A nanobody and its variants against peptidylprolyl isomerase

The starting design is a nanobody that meets its target, a peptidylprolyl isomerase, through two loops, CDR2 and CDR3. However plausible they look, all structures and binding effects here are computed, not measured.

Target sequence: MGLTIEIVAPGDGKTYPRAGDIVSIHYVGTLEDGTQFDSSYDRGRPFQVELGVGAVIKGWEEGVLKLSKGEKAILTIPPNLAYGDEGVPSLIPPNALLKFEMQLLEIHRPVS

Starting design: EVQLVESGGGVVQPGRSLRLSCAASGFTFSKYSMHWVRQAPGKGLEWIGNIFVSGPTDYNPSLKSLVTISRDDSTNTLYLQMNSLRAEDTAIYYCARQRLGSFAPYYQYGYFDSWGKGTLVTVSS

Numbering is sequential along each chain, with no antibody scheme. In CDR2, binder F52 lies against target strand residues I22, Q48 and E50, binder V53 and S54 hydrogen-bond to E50, and binder D58 forms a salt bridge with target R45. In CDR3, binder G101 pairs backbones with target G54, while binder F103, P105, Y106 and Y111 spread over target Y27, F47, Y83 and L91. Each trial edits the incumbent, the best design so far.

Q: Might the P105Y variant be expected to bind the target more poorly?

A: No; predicted binding is similar, and the start remains the incumbent. Binder P105 rests on target Y27 and F47, with a backbone hydrogen bond to Y27, whereas tyrosine only grazes target D38 and R43. The contacts do not explain why that loss costs so little.

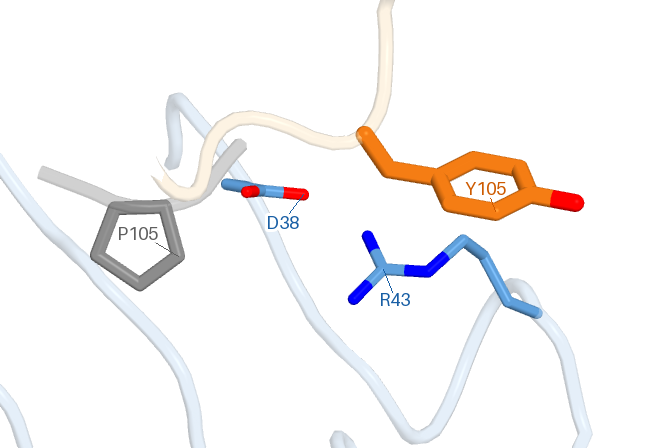
P105Y near target D38 and R43, with the old binder laid onto the new pose, the old side chain gray, the new one orange and target residues blue. Throughout, dashed lines are the polar contacts of just the one model drawn; the description keeps to bonds found in a majority of the models.

Q: I'm worried P56Y might wreck binding. Should I be?

A: No, it is predicted to enhance binding, and P56Y is carried forward. The proline in CDR2 touches target I22 and P110. Tyrosine keeps I22 and trades P110 for packing and a hydrogen bond with target H108. Its longer reach and polar tip probably suit this partly polar patch.

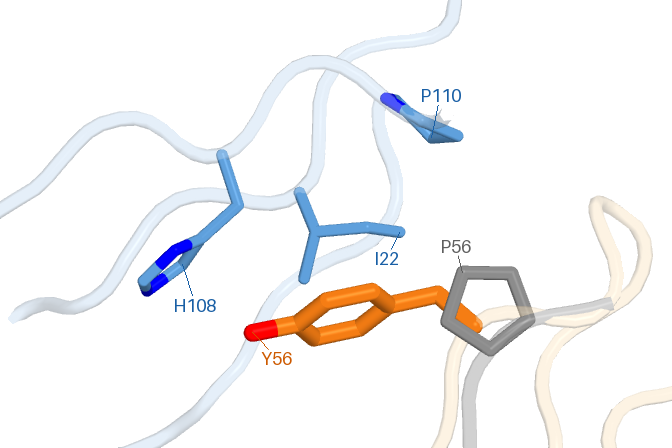
P56Y with target I22, H108 and P110.

Q: With A104L, does the binder become less sticky toward the target?

A: No, it is modelled as about equally sticky, so alanine stays. In CDR3, A104 skims target V56, I57 and Y83, while leucine settles against target V88. Target R43 also exchanges contact with binder Y107 for binder P105, so gains and losses may cancel.

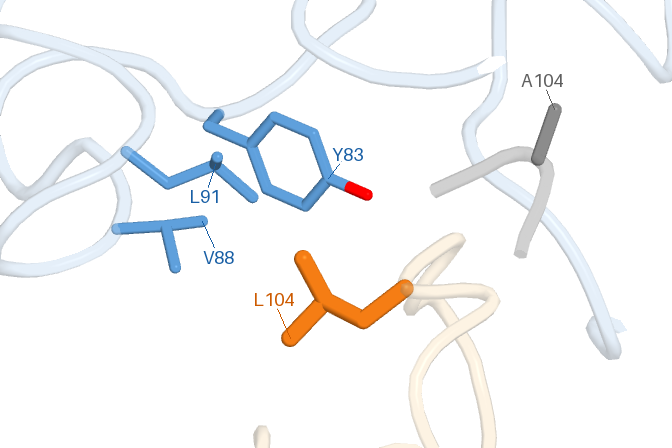
A104L with target Y83, V88 and L91, the old binder laid onto the new pose.

Q: How does F52M change binding?

A: It leaves predicted binding about as is, and the incumbent stands. Methionine covers target I22, Q48 and E50 as phenylalanine does, presumably because its flexible chain can follow the same surface. Elsewhere, binder F103 picks up target F37 and I57, while binder Y107 leaves target R43.

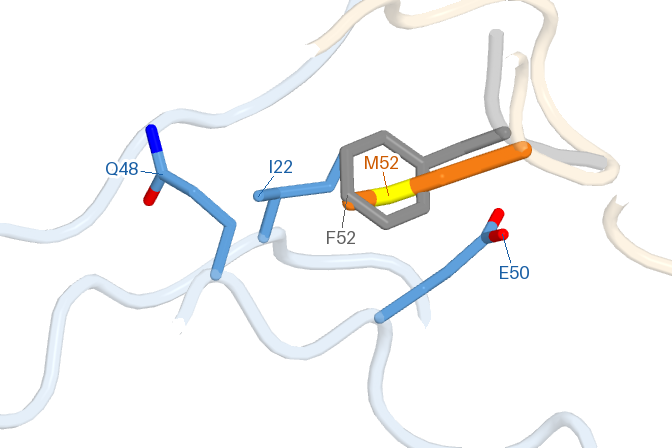
F52M with target I22, Q48 and E50.

Q: If you tried Y107Q, what outcome would you anticipate?

A: Essentially no change in computed binding, so the edit is not kept. The CDR3 tyrosine leans on target R43, which glutamine hardly reaches. Binder S102 gains a backbone hydrogen bond with target A55 and binder F103 meets target I57, which may compensate.

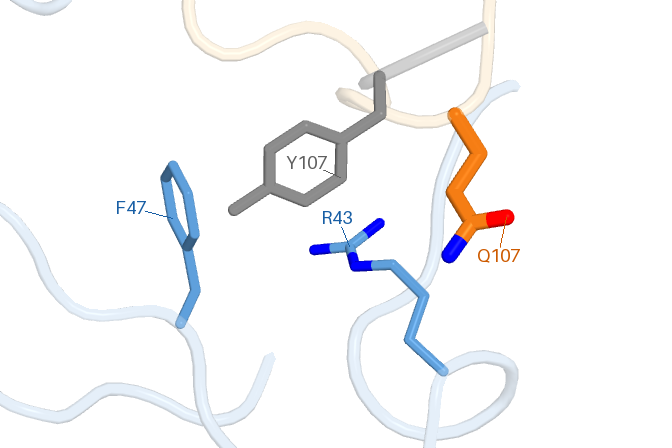
Y107Q with target R43 and F47.

Q: Claim: the V53A variant is a better binder than the incumbent. Agree or disagree?

A: Disagree; it is predicted to bind worse, and valine stays. The backbone of binder V53 hydrogen-bonds to target E50. Alanine loses that bond, and neighbouring binder S54 loses its own bonds to E50. The branched valine probably holds CDR2 in the shape that presents these groups to the acid.

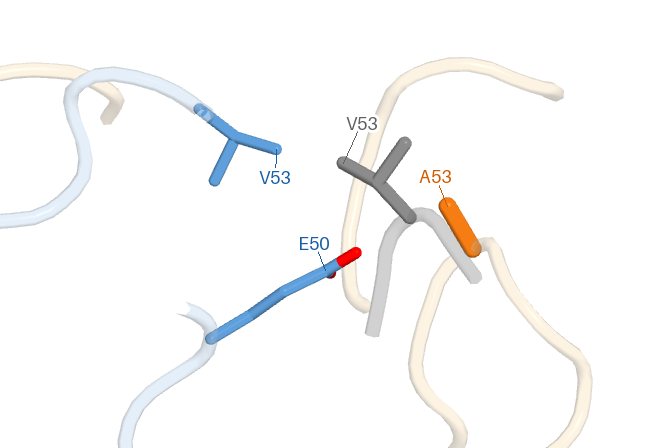
Binder edit V53A with the target's E50 and V53.

Q: Might the R99G variant be expected to bind more poorly?

A: Yes, poorer binding is expected, and the edit is dropped. Arginine and glycine alike only brush target A55, so contacts do not account for the decline. Glycine may make the base of CDR3 too flexible.

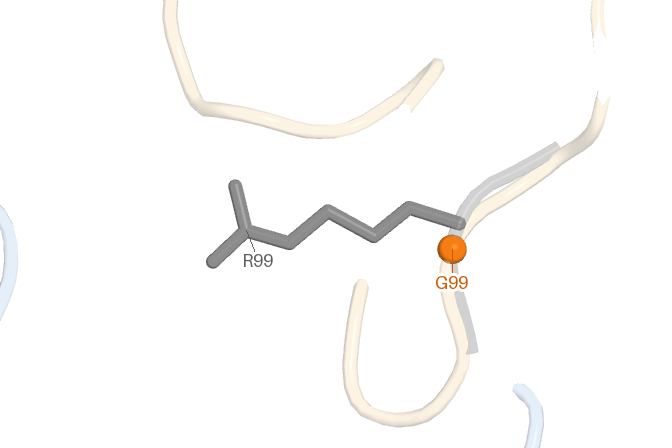
R99G, with no target residue close enough to be drawn.

Q: I'm worried F52L might wreck binding. Should I be?

A: Yes, binding is predicted to worsen greatly, so phenylalanine stays. Its ring spans target I22, Q48 and E50, but the leucine variant cannot be placed reliably on the target. Since methionine is tolerated, the trouble may be leucine's shorter, forked shape.

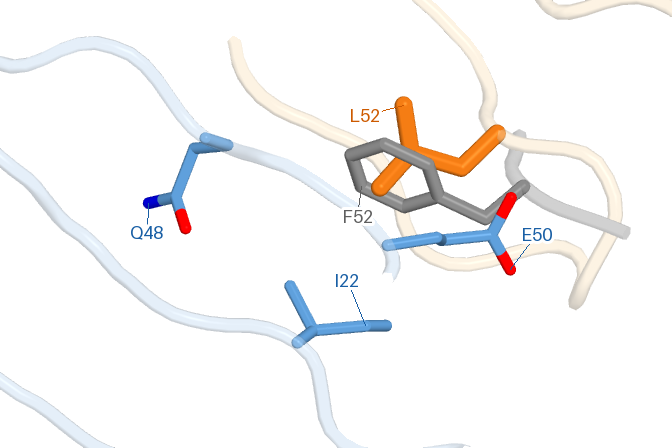
F52L with target I22, Q48 and E50.

Q: Please tell me, does L100D make the binder less sticky?

A: Yes, far less sticky by prediction, and the incumbent holds. Binder L100 in CDR3 makes only glancing contact with target V53 and G54, yet aspartate leaves no dependable binding arrangement. One possible cause is the cost of drawing a charge out of water beside this nonpolar stretch.

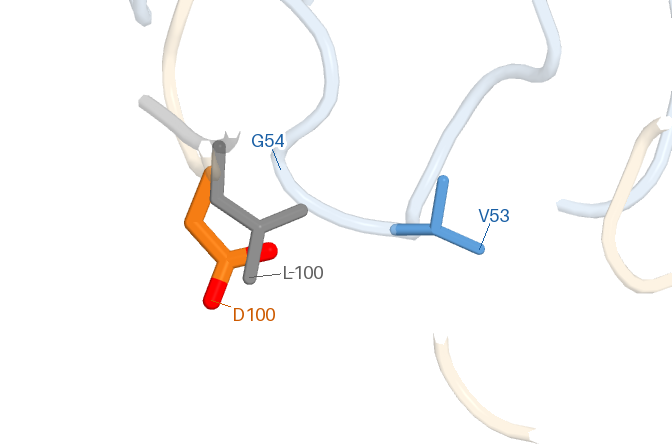
L100D with target V53 and G54.

Q: Briefly, how does F103V change binding?

A: It boosts predicted binding and joins P56Y in the incumbent. Binder F103 lies against target Y83. Valine nestles among target F47, V56, W60 and F100, and its backbone hydrogen-bonds to target Y27 and Y83. Binder G101 and S102 also gain backbone bonds with target A55. The smaller side chain seems to let CDR3 seat more closely in this largely aromatic pocket.

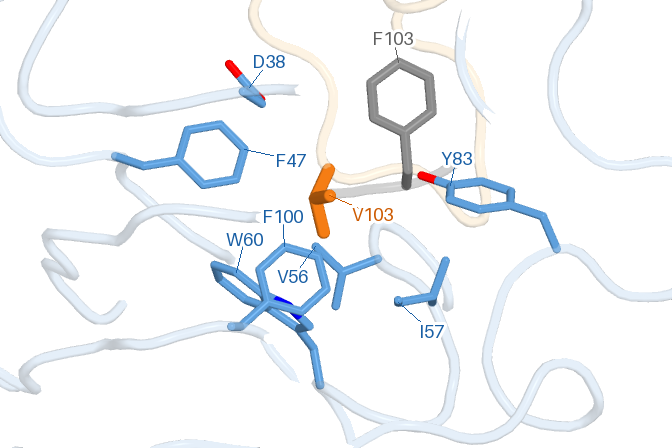
F103V with target F47, V56, W60, Y83 and F100 among the residues drawn.

Q: What would you anticipate if you tried F52Y?

A: A large predicted decline, so the edit is set aside. Tyrosine retains target I22 and E50 but loses Q48. Further off, binder V103 loses its hydrogen bond to target Y27, while binder A104 gains contact with target F47. The added hydroxyl may fit poorly and shift the whole binder.

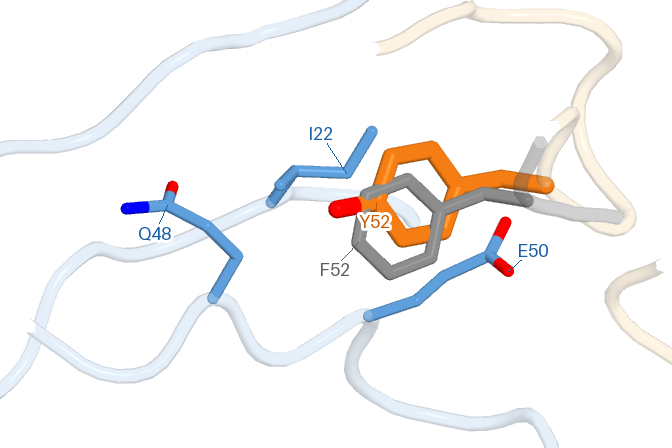
F52Y with target I22, Q48 and E50.

Q: Claim: the G101I variant binds better than the incumbent. Agree or disagree?

A: Disagree; its computed binding is far worse, and glycine stays. Binder G101 hydrogen-bonds, backbone to backbone, with target G54 and A55, whereas isoleucine yields no trustworthy pose. Such a close approach probably needs glycine's small size or its unusual backbone freedom.

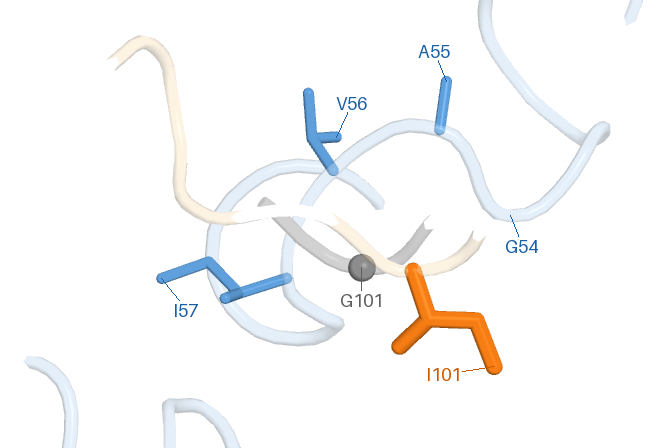
G101I with target G54, A55, V56 and I57.

Q: Might the S102F variant be expected to bind more poorly?

A: No; it is expected to bind far better and becomes the incumbent. Phenylalanine preserves serine's backbone bond with target A55 and adds packing against target Y83 and V88. Binder V103 swaps its hydrogen bond to target Y27 for packing and leaves target F100, while binder Y109 reaches target S90. The gain likely comes from burying nonpolar surface that serine cannot cover.

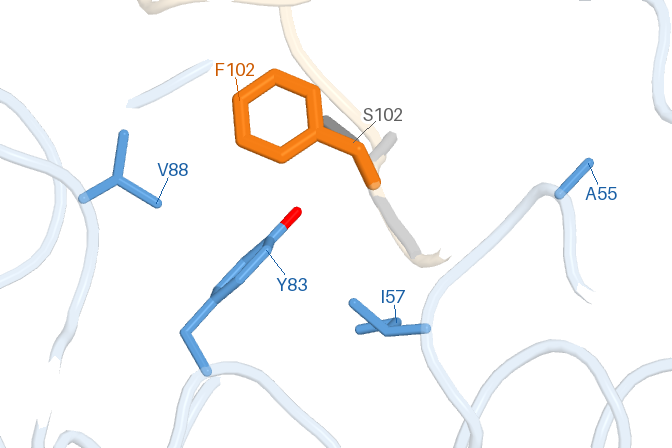
S102F with target A55, I57, Y83 and V88.

Q: Should I worry that F52I might wreck binding?

A: Yes, predicted binding falls sharply, and the incumbent is unchanged. Where phenylalanine rests on target I22, Q48 and E50, isoleucine gives no reliable complex to inspect. As with leucine, a branched aliphatic chain appears to be a poor substitute for the flat ring.

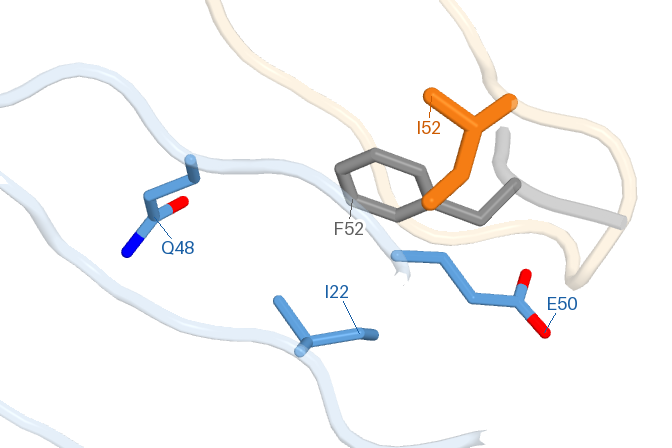
F52I with target I22, Q48 and E50.

Q: With A104L in the present incumbent, does the binder become less sticky?

A: No, it is predicted to become stickier, and the edit is kept. Here alanine only skirts target D38 and R43, while leucine fits against target F37, D38, Y83, V88 and L91. Binder V103 returns from packing on target Y27 to hydrogen-bonding with it and gains target I57 and F100, though binder P105 and Y109 lose target D38 and S90 respectively. The same edit is about neutral before F103V and S102F, so one or both may position leucine to fill this mostly hydrophobic patch.

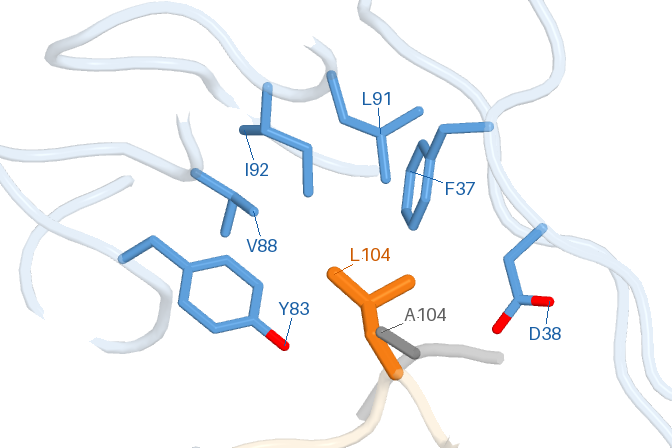
A104L with target F37, D38, Y83, V88, L91 and I92.

Q: In short, how does L104R change binding?

A: It severely erodes predicted binding, so leucine stays. Of leucine's partners, arginine keeps only target L91. Binder V103 and Y106 lose hydrogen bonds to target Y27 and R43 respectively, and binder Y109 leaves L91. New packing, including binder W47 against target R45, does not make up for this. A long, charged side chain seems ill suited to the patch, even with target D38 nearby.

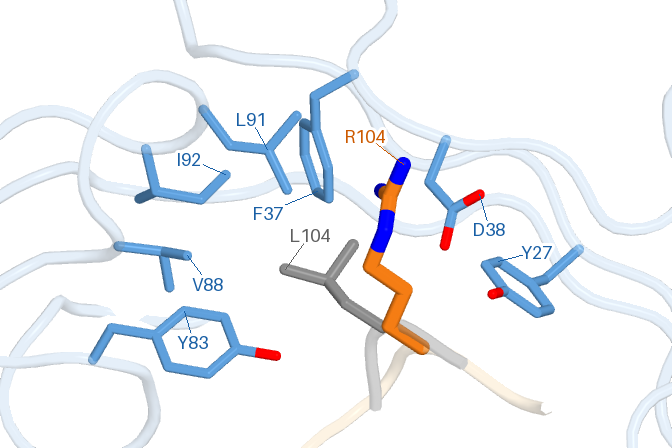
L104R with target Y27, F37, D38, Y83, V88, L91 and I92.

The best design overall is P56Y+S102F+F103V+A104L, which has a confidently modelled interface and is predicted to bind far better than the start.

Final design: EVQLVESGGGVVQPGRSLRLSCAASGFTFSKYSMHWVRQAPGKGLEWIGNIFVSGYTDYNPSLKSLVTISRDDSTNTLYLQMNSLRAEDTAIYYCARQRLGFVLPYYQYGYFDSWGKGTLVTVSS

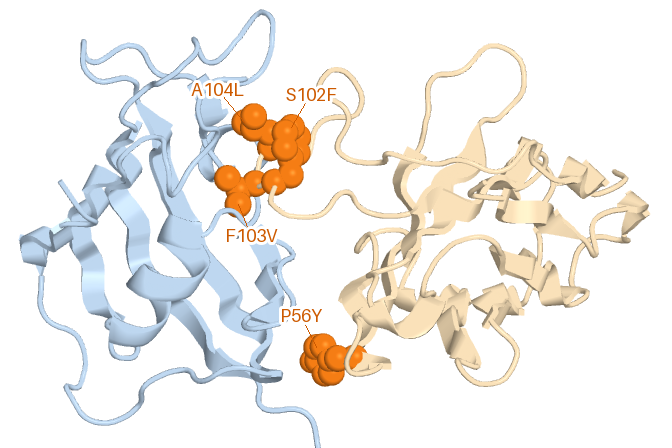
The whole final complex, target pale blue and binder pale orange, with side chains that differ from the start as orange spheres.

Against the target's strands, the predictions favor phenylalanine at binder position 52, with methionine tolerated, and tyrosine at 56 reaching target H108. They also favor keeping binder V53, which with S54 hydrogen-bonds to target E50.

In CDR3, they favor glycine at 101 for backbone pairing with target G54 and A55, followed by hydrophobic side chains matched to their sites: an aromatic ring at 102 against target Y83 and V88, a compact valine at 103 in the pocket around target W60, and, with those in place, leucine at 104. Binder positions 105 and 107 look more forgiving, though each is tested with just one substitution in an early design.

The choices to avoid in the binder, by these predictions, are leucine, isoleucine or tyrosine at 52, alanine at 53, glycine at 99, bulk at 101, and charged replacements for the leucines, such as aspartate at 100 or arginine at 104.